# Mutating a nanobody against an Alloalcanivorax chalcone isomerase family protein

The surface covered by the nanobody combined a hydrophobic stretch of strand and loop, a loop bearing both charges, and one face of an adjoining helix. It belonged to a chalcone isomerase family protein from Alloalcanivorax, of which the sequence below may be a single domain.

Target: MFAVVLCPILSATVGARPFDAMPACSQAEVKALRFITVGRASLHRPDCNTTSPLSAPLRLDFTYYREIPGDAFAKAARKIIKRNLPAVAFKRLASRIDAFNAAYQTIQEGDRYSLDYHADGTLVLLLNGEAVAREKGDDFASAYLSIWFGERPYSDALKAALMDVGS

Starting nanobody: EVQLVESGGGLVQAGGSLRLFCAASGFTSDSIFSAWLRQAPGKRREWVALINQSGKTEYADSVKDRFTISRDNAKNTVSLQMNSLKPEDTAIYFCARLRLDFELLWGQGTQVTVSS

The two are predicted to dock like this:
Amino acid sequence: MFAVVLCPILSATVGARPFDAMPACSQAEVKALRFITVGRASLHRPDCNTTSPLSAPLRLDFTYYREIPGDAFAKAARKIIKRNLPAVAFKRLASRIDAFNAAYQTIQEGDRYSLDYHADGTLVLLLNGEAVAREKGDDFASAYLSIWFGERPYSDALKAALMDVGS
Amino acid sequence: EVQLVESGGGLVQAGGSLRLFCAASGFTSDSIFSAWLRQAPGKRREWVALINQSGKTEYADSVKDRFTISRDNAKNTVSLQMNSLKPEDTAIYFCARLRLDFELLWGQGTQVTVSS
Repeated sequence: MFAVVLCPILSATVGARPFDAMPACSQAEVKALRFITVGRASLHRPDCNTTSPLSAPLRLDFTYYREIPGDAFAKAARKIIKRNLPAVAFKRLASRIDAFNAAYQTIQEGDRYSLDYHADGTLVLLLNGEAVAREKGDDFASAYLSIWFGERPYSDALKAALMDVGS
Repeated sequence: EVQLVESGGGLVQAGGSLRLFCAASGFTSDSIFSAWLRQAPGKRREWVALINQSGKTEYADSVKDRFTISRDNAKNTVSLQMNSLKPEDTAIYFCARLRLDFELLWGQGTQVTVSS
């Protein structure tokens, strides 16, 4: 009677994206001008305690209900980042902002943009889970996230809802 | 400065029809969408109909199949055909345009009164 010794081969696969496993810590409607809902946003973090500063890693998801032209995203992003930064800081980032914003595409109802802020300082823009732009640097990522979390964000109501800071 | 000006409001009997028009007083760039909203006495302003850049339309449930939004790009106008009007449709009607930089333009409004 012979014993068959099977050594299991464990394949370590780098298949699960850490961002897909992060819980949604908050959700809110995205409104154009207080009256017209254009989508839904959610903020995903490894730990949903709201007392921590916004830091990598995080994901900001947007699902849209309406067609929005790609150049509308680019124009809005540039305008809002500019108003959140000192002029010198914006000037230093402007070419990187414009290159990243060039990746925006016209979206249809049900399309999803994600921003993934990686621990290594890389910010990735995804359309329906597919990366369409990336830029390295915490300086860039912080500036870009100021669209939603800066002192003069796209919407104070959206910032408050996503931050869930006990308003 | 671009201004939106509504016209075509007035008094109409229930079951009747009106057509509202919204004209831009200046030349505007492309917009994400144009919309009609309304505000009844004592109520919050609500959206009624919208038309996006590609011509796709949406309607609030309360007006679906009775109201039709349309756009004339050559005249830079947006209109709202309102059929089968009800007293509940009595409101000030506003046109709005969401510009590509997400800025909202408003008209001053036009009164629609539907008598029973």

Residues are numbered sequentially along each chain, without an antibody scheme. Initially, the binder's framework covered target Phe35 and Ile36, CDR2 met Arg66 and Glu67 in the charged loop, and CDR3 lay along the helix from Ala72 to Lys79. All structures and mutation effects were inferred from computational predictions, and none was measured. Mutations always refer to the binder.

## Round 1

Glu58Tyr replaced a CDR2 glutamate that formed a salt bridge with target Arg66. The variant scored far below the starting design, which remained the running best. No reliable pose emerged, possibly because Arg66 had lost its acidic partner.

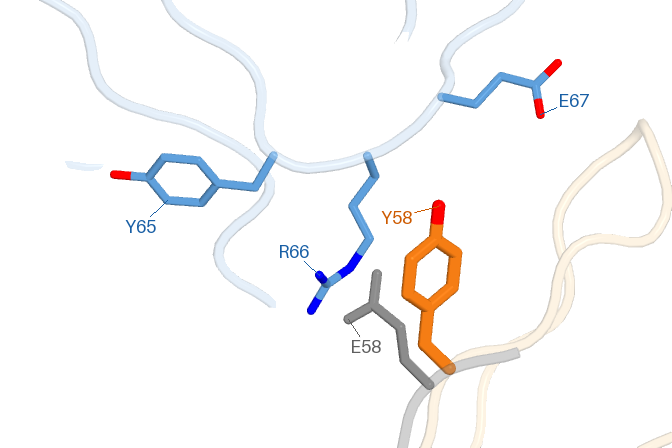
Glu58Tyr beside target Arg66 and Glu67, with the old side chain gray, the new one orange and target residues blue. Here and below, any dashes link polar atoms that lie close in one sampled model; some don't hold up in repeat predictions, and the text doesn't count them.

## Round 2

Ile32Val shortened a CDR1 residue resting on target Pro69 and Ala72, and Asn52Leu replaced a CDR2 residue hydrogen-bonded to target Glu67. The pair was predicted to improve binding and was carried forward.

Val32 lay against target Ile68 and Pro69, and Leu52 against Glu67. Binder Ser54 gained a backbone hydrogen bond to Glu67, and binder Phe102 reached Ile68. A closer fit around the loop may explain the gain, though neither mutation was isolated.

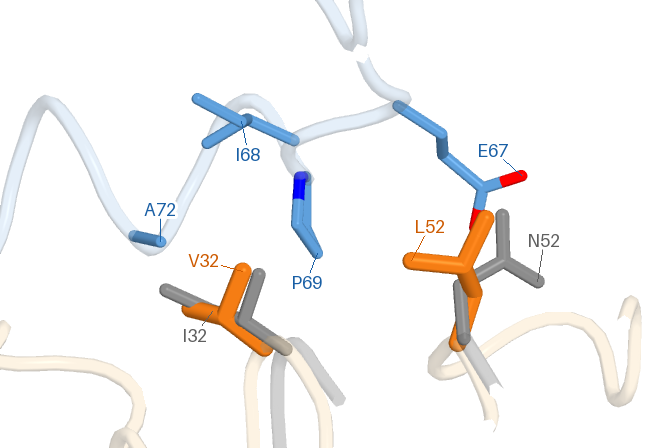
Ile32Val and Asn52Leu with target Glu67, Ile68, Pro69 and Ala72.

## Round 3

Gln53Leu altered a CDR2 contact with target Pro69. In CDR3, Ala96Met enlarged a residue touching target Leu33, and Asp101Trp removed the charge paired with target Lys79. The modelled interaction became much weaker. The binder could not be placed confidently, so crowding by the larger side chains remained only a possibility.

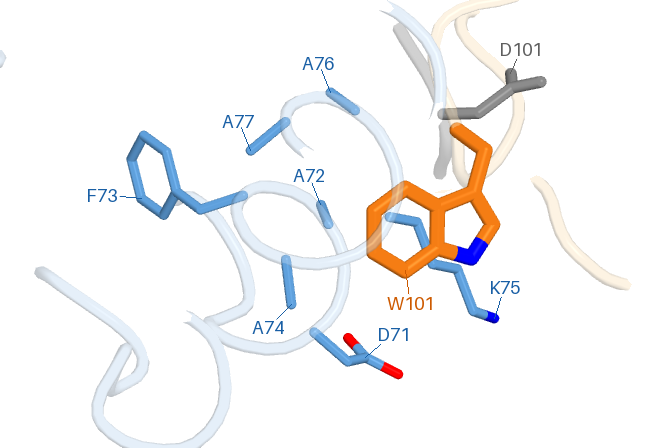
Asp101Trp, laid onto the earlier design's pose, near target Ala72, Lys75 and Ala76.

## Round 4

Gln53Ala trimmed the side chain on target Pro69, while Glu103Tyr changed a CDR3 residue that only grazed target Lys79. Together they scored below the running best. Ala53 made marginal contact with Glu67 and Pro69, and Tyr103 stayed peripheral, suggesting that packing was lost without compensation.

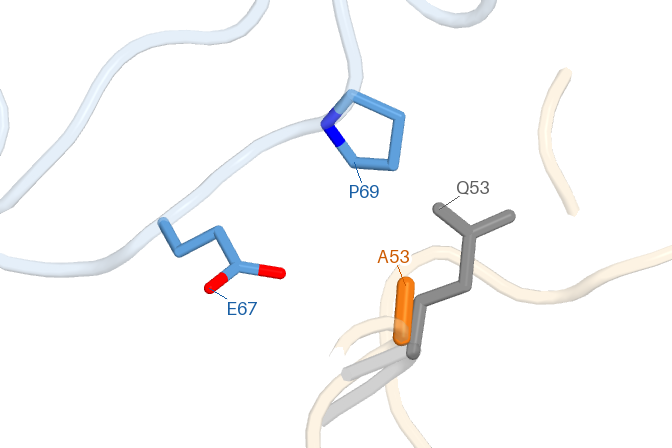
Gln53Ala with target Glu67 and Pro69.

## Round 5

Phe33Leu changed a CDR1 ring lying on target Ala32, Leu33 and Ile36. It came with Ser54Asp and Glu58Met, at residues bonded to target Glu67 and Arg66 respectively. The combination was expected to hurt binding badly, and it gave no dependable pose. Placing an acid beside Glu67 while removing one from Arg66 plausibly spoiled the charge match.

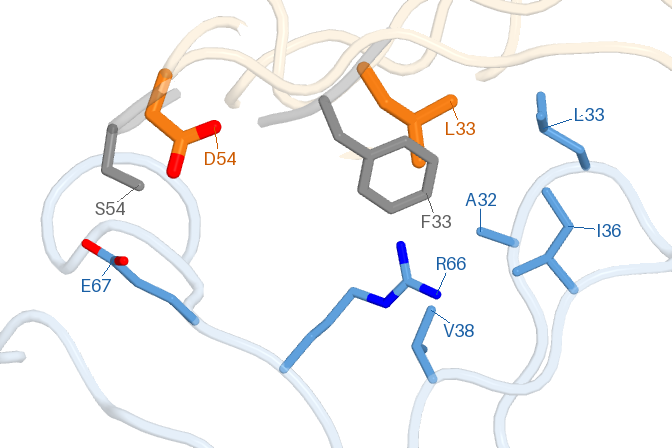
Phe33Leu and Ser54Asp with target Ala32, Leu33, Ile36 and Glu67.

## Round 6

Val32Ile and Leu52Asn reverted the residues touching target Glu67 to Pro69, and Arg99Leu changed a CDR3 position without lasting contact. Predicted binding weakened.

Ile32 returned to target Pro69 and Ala72, Asn52 scarcely reached Glu67, and binder Ser54 lost its backbone hydrogen bond. This supported the reading of round 2, although Leu99, still away from the target, may have contributed indirectly.

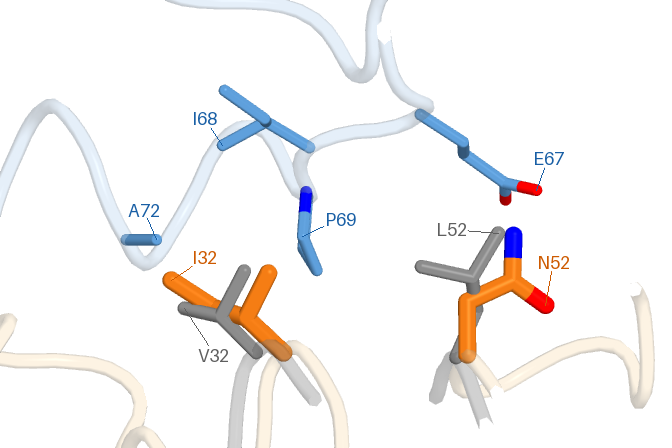
Val32Ile and Leu52Asn with target Glu67, Ile68, Pro69 and Ala72.

## Round 7

Leu50Pro replaced a CDR2 residue against target Arg66, and Asp101Met removed the acid facing target Lys79. The design fell far below the running best and had no trustworthy pose. Proline, which lacks a backbone hydrogen-bond donor, may have distorted the start of CDR2, but its effect was not separable.

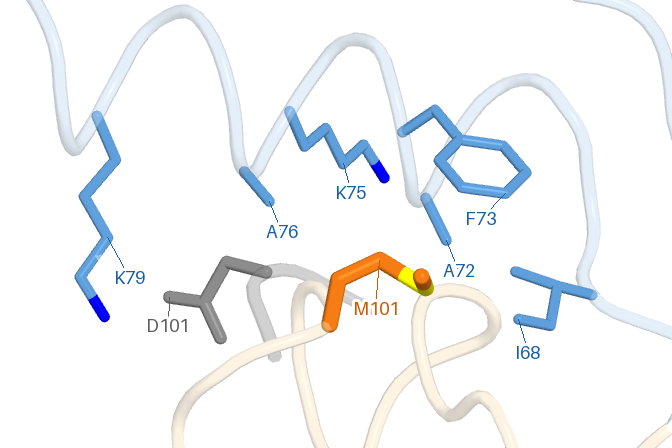
Asp101Met, laid onto the earlier design's pose, near target Lys75, Ala76 and Lys79.

## Round 8

Val32Glu, Phe33Leu and Leu50Phe changed residues that touched, respectively, target Ile68 and Pro69, the hydrophobic strand region, and Arg66. They were predicted to impair binding severely. The pose was uncertain, leaving a charge against nonpolar residues and extra bulk at binder position 50 as possible causes.

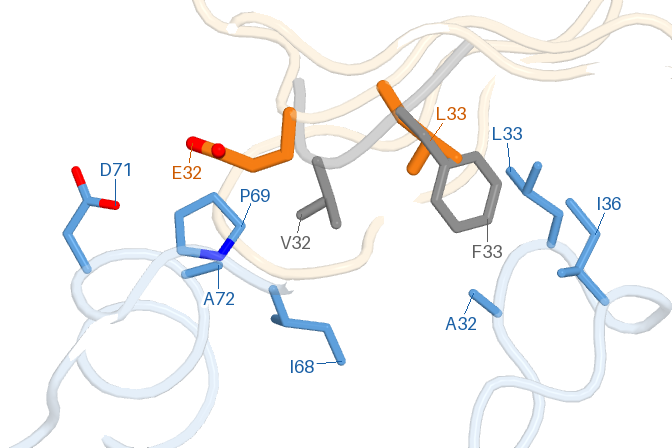
Val32Glu and Phe33Leu with target Leu33, Ile36, Ile68 and Pro69.

## Round 9

Arg97Gly, Asp101Phe and Leu104Ser all fell in CDR3. Arg97 had no stable contact, Asp101 paired with target Lys79, and Leu104 rested on target Leu33. The variant scored about level with the running best and was not kept.

Phe101 lay against target Lys75 and Lys79, while Gly97 and Ser104 brushed Leu33. New packing may have offset the lost salt bridge, which appeared dispensable in this setting.

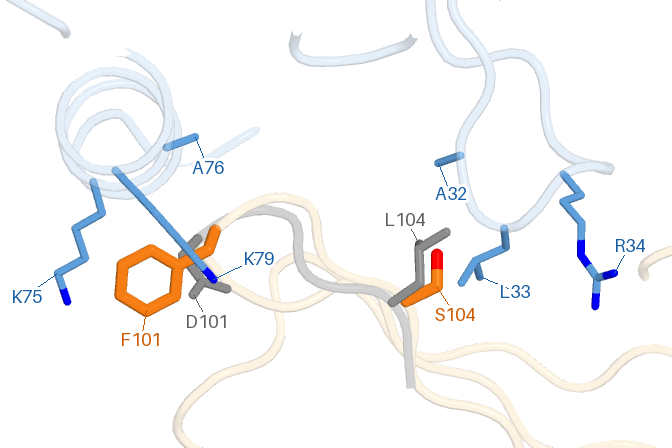
Asp101Phe and Leu104Ser with target Leu33, Lys75 and Lys79.

## Round 10

Leu100Ile reshaped a CDR3 side chain on target Pro69 and Ala72. Predicted binding was essentially unchanged, so leucine stayed. Ile100 additionally touched target Asp71 and Lys75, but the wider contact brought no evident benefit.

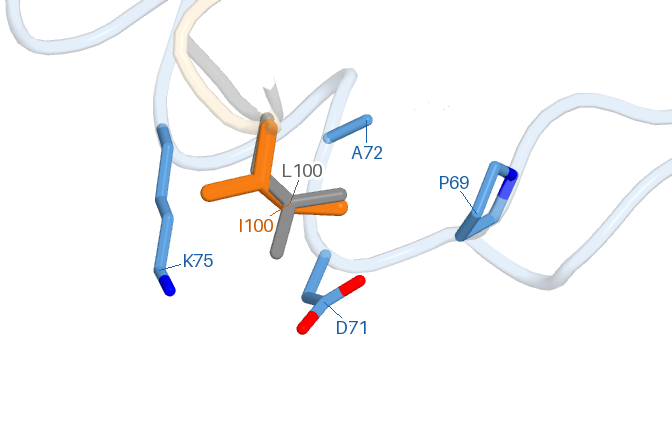
Leu100Ile with target Pro69, Asp71, Ala72 and Lys75.

## Round 11

Thr28Pro changed a CDR1 residue with no persistent contact, Phe33Leu shrank the ring on target Ala32, Leu33 and Ile36, and Gln53Arg altered the residue on target Pro69. The modelled interaction grew stronger, making this the running best.

Arg53 kept the Pro69 contact and added a salt bridge to target Asp71. Binder Leu33 touched only target Leu33, and Pro28 remained off the interface. The new charge pair was a plausible cause, though it was not tested alone.

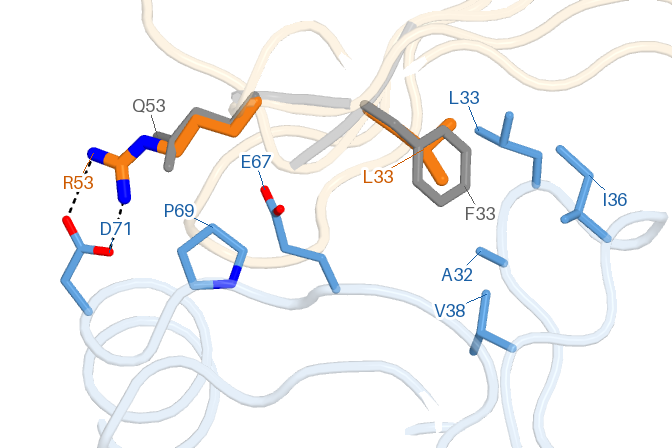
Phe33Leu and Gln53Arg with target Leu33, Ile36, Pro69 and Asp71.

## Round 12

Leu104Glu put an acid in place of the leucine on target Leu33. This single mutation scored far above the running best and was retained.

Glu104 still lay against target Leu33 and now hydrogen-bonded to its backbone, while binder Leu33 lost its contact there. Glutamate probably suited the site because its methylene groups preserved packing while its carboxylate engaged an available backbone amide.

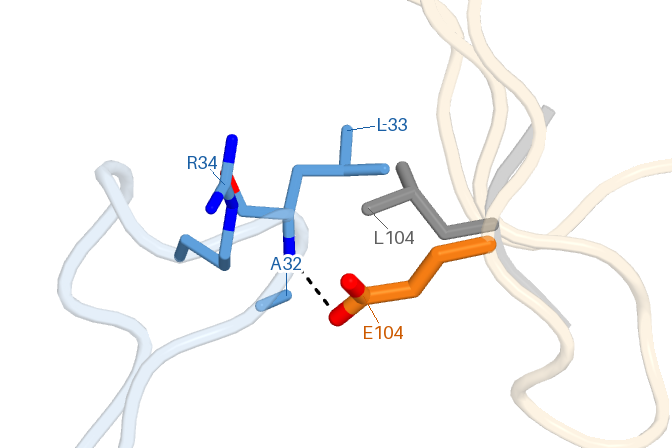
Leu104Glu with target Ala32, Leu33 and Arg34.

## Round 13

Ser54Arg replaced the serine hydrogen-bonded to target Glu67, and Ala96Met enlarged the alanine on target Leu33. A large loss of binding was predicted.

Arg54 formed a salt bridge with Glu67 in place of the serine's hydrogen bonds, and binder Leu52 lost contact with Glu67. Met96 still touched target Leu33. Either site may favor a small side chain that lets the surfaces sit close.

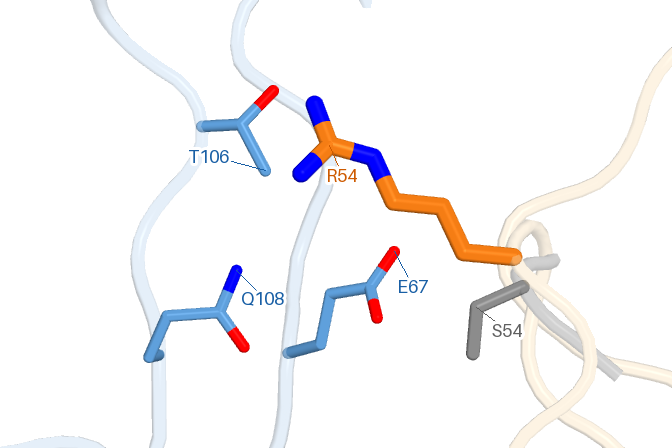
Ser54Arg with target Glu67, Thr106 and Gln108.

## Round 14

Ala96Phe and Glu104Met changed residues contacting target Leu33. Phe102Tyr added a hydroxyl to the CDR3 ring nestled among target Ile68, Ala72, Phe73, Ala76 and Tyr154. The modelled interaction weakened sharply, with no credible pose. Methionine could not reproduce the glutamate's hydrogen bond, and either enlarged side chain may have fitted poorly.

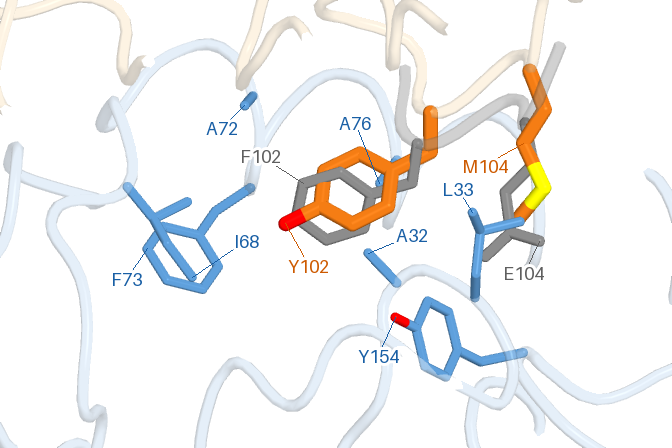
Phe102Tyr and Glu104Met with target Leu33, Ile68, Phe73 and Tyr154.

## Round 15

Ser54Arg again replaced the serine bonded to target Glu67, this time with Phe102Gln in the pocket beside the target helix. The pair was expected to hurt binding.

Arg54 again paired with Glu67. Gln102 retained only target Ala76 and Tyr154, and binder Glu104 lost its hydrogen bond. A polar side chain probably filled the largely nonpolar pocket less well, although Arg54 may have shared the cost.

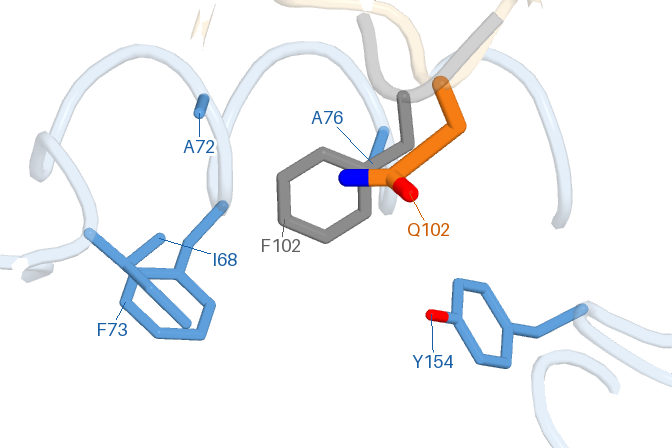
Phe102Gln with target Ile68, Ala72, Phe73, Ala76 and Tyr154.

## Round 16

Val32Gly removed the side chain on target Pro69, and Phe102Ile replaced the ring in the same pocket. The result scored far below the running best.

Gly32 had no lasting contact, and Ile102 touched only target Ala76 and Lys79. Hydrophobicity alone seemed insufficient to fill the pocket, though lost CDR1 packing may also have mattered.

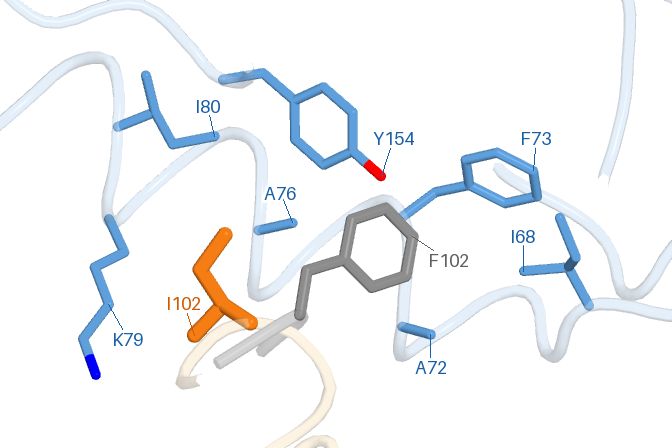
Phe102Ile with target Ile68, Phe73, Ala76, Lys79 and Tyr154.

## Round 17

Val32Leu enlarged the residue on target Pro69. Asp101Asn neutralized the acid against target Lys75 and Lys79, and Glu104Leu removed the one bonded to target Leu33. These mutations were predicted to impair binding greatly, and no pose was convincing. Undoing round 12 likely explained part of the loss.

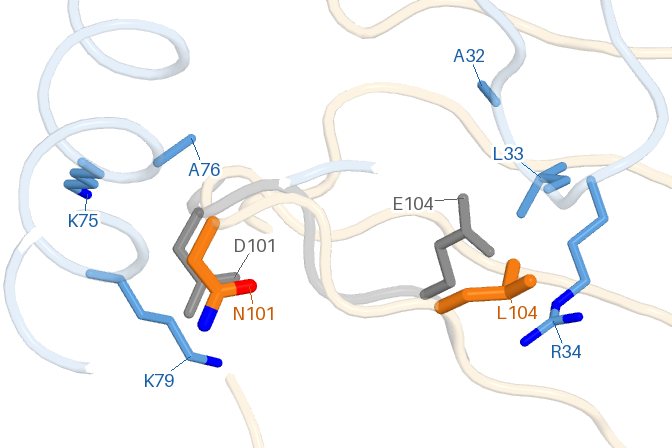
Asp101Asn and Glu104Leu with target Leu33, Lys75 and Lys79.

## Round 18

Lys56Arg changed a CDR2 residue that skimmed target Glu109, and Glu58Asp shortened the partner of target Arg66. The modelled interaction held about steady, and neither mutation was adopted. Arg56 made no stable contact, whereas Asp58 kept the salt bridge, suggesting that charge mattered more there than length.

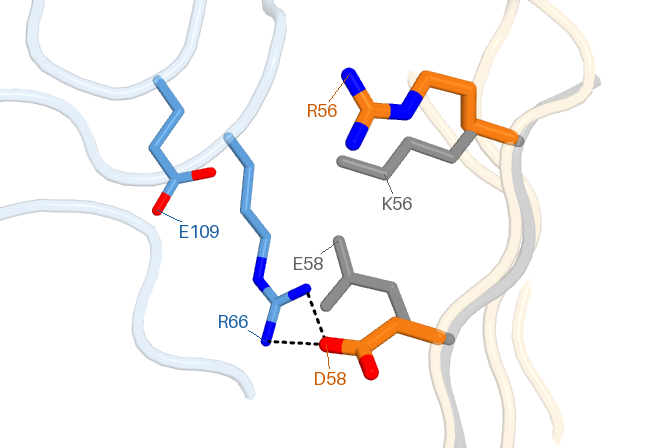
Glu58Asp and Lys56Arg with target Arg66 and Glu109.

## The resulting design

The best design overall came from round 12. It carried Thr28Pro, Ile32Val, Phe33Leu, Asn52Leu, Gln53Arg and Leu104Glu, scored far above the start, and had a confidently predicted interface.

Final nanobody: EVQLVESGGGLVQAGGSLRLFCAASGFPSDSVLSAWLRQAPGKRREWVALILRSGKTEYADSVKDRFTISRDNAKNTVSLQMNSLKPEDTAIYFCARLRLDFEELWGQGTQVTVSS

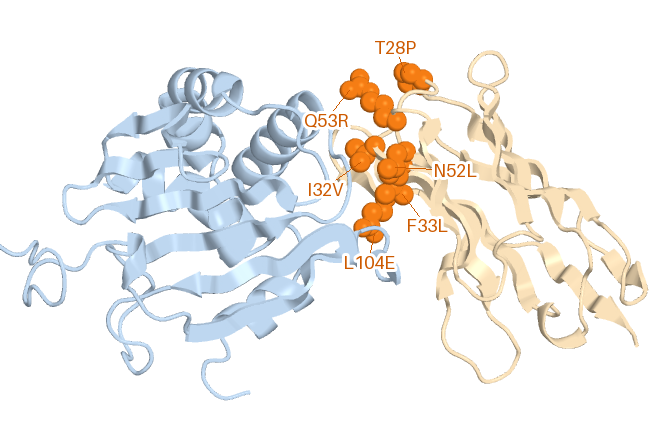
The final complex, with the target pale blue, the binder pale orange and side chains that differ from the start as orange spheres.

## What the predictions favored

The clearest preference was for glutamate at binder position 104, reaching the backbone of target Leu33. Evidence from combined mutations also favored phenylalanine at 102 in the pocket beside the helix. Binder Asp101 paired with target Lys79, although phenylalanine was tolerated there in one combination. Framework Leu37, Arg45, Trp47 and Trp106 covered the target's Phe35 and Ile36 patch but were never varied.

Along the charged loop and the start of the helix, the predictions favored an acid at binder position 58 for target Arg66, serine at 54 and leucine at 52 for Glu67, valine at 32 for Pro69, and arginine at 53 for Asp71.

They argued against losing the acid at binder position 58 or 104, replacing Phe102, enlarging Ala96 or Ser54, and placing proline or phenylalanine at 50. Most of these warnings rested on mutations made together, so the individual penalties remained uncertain.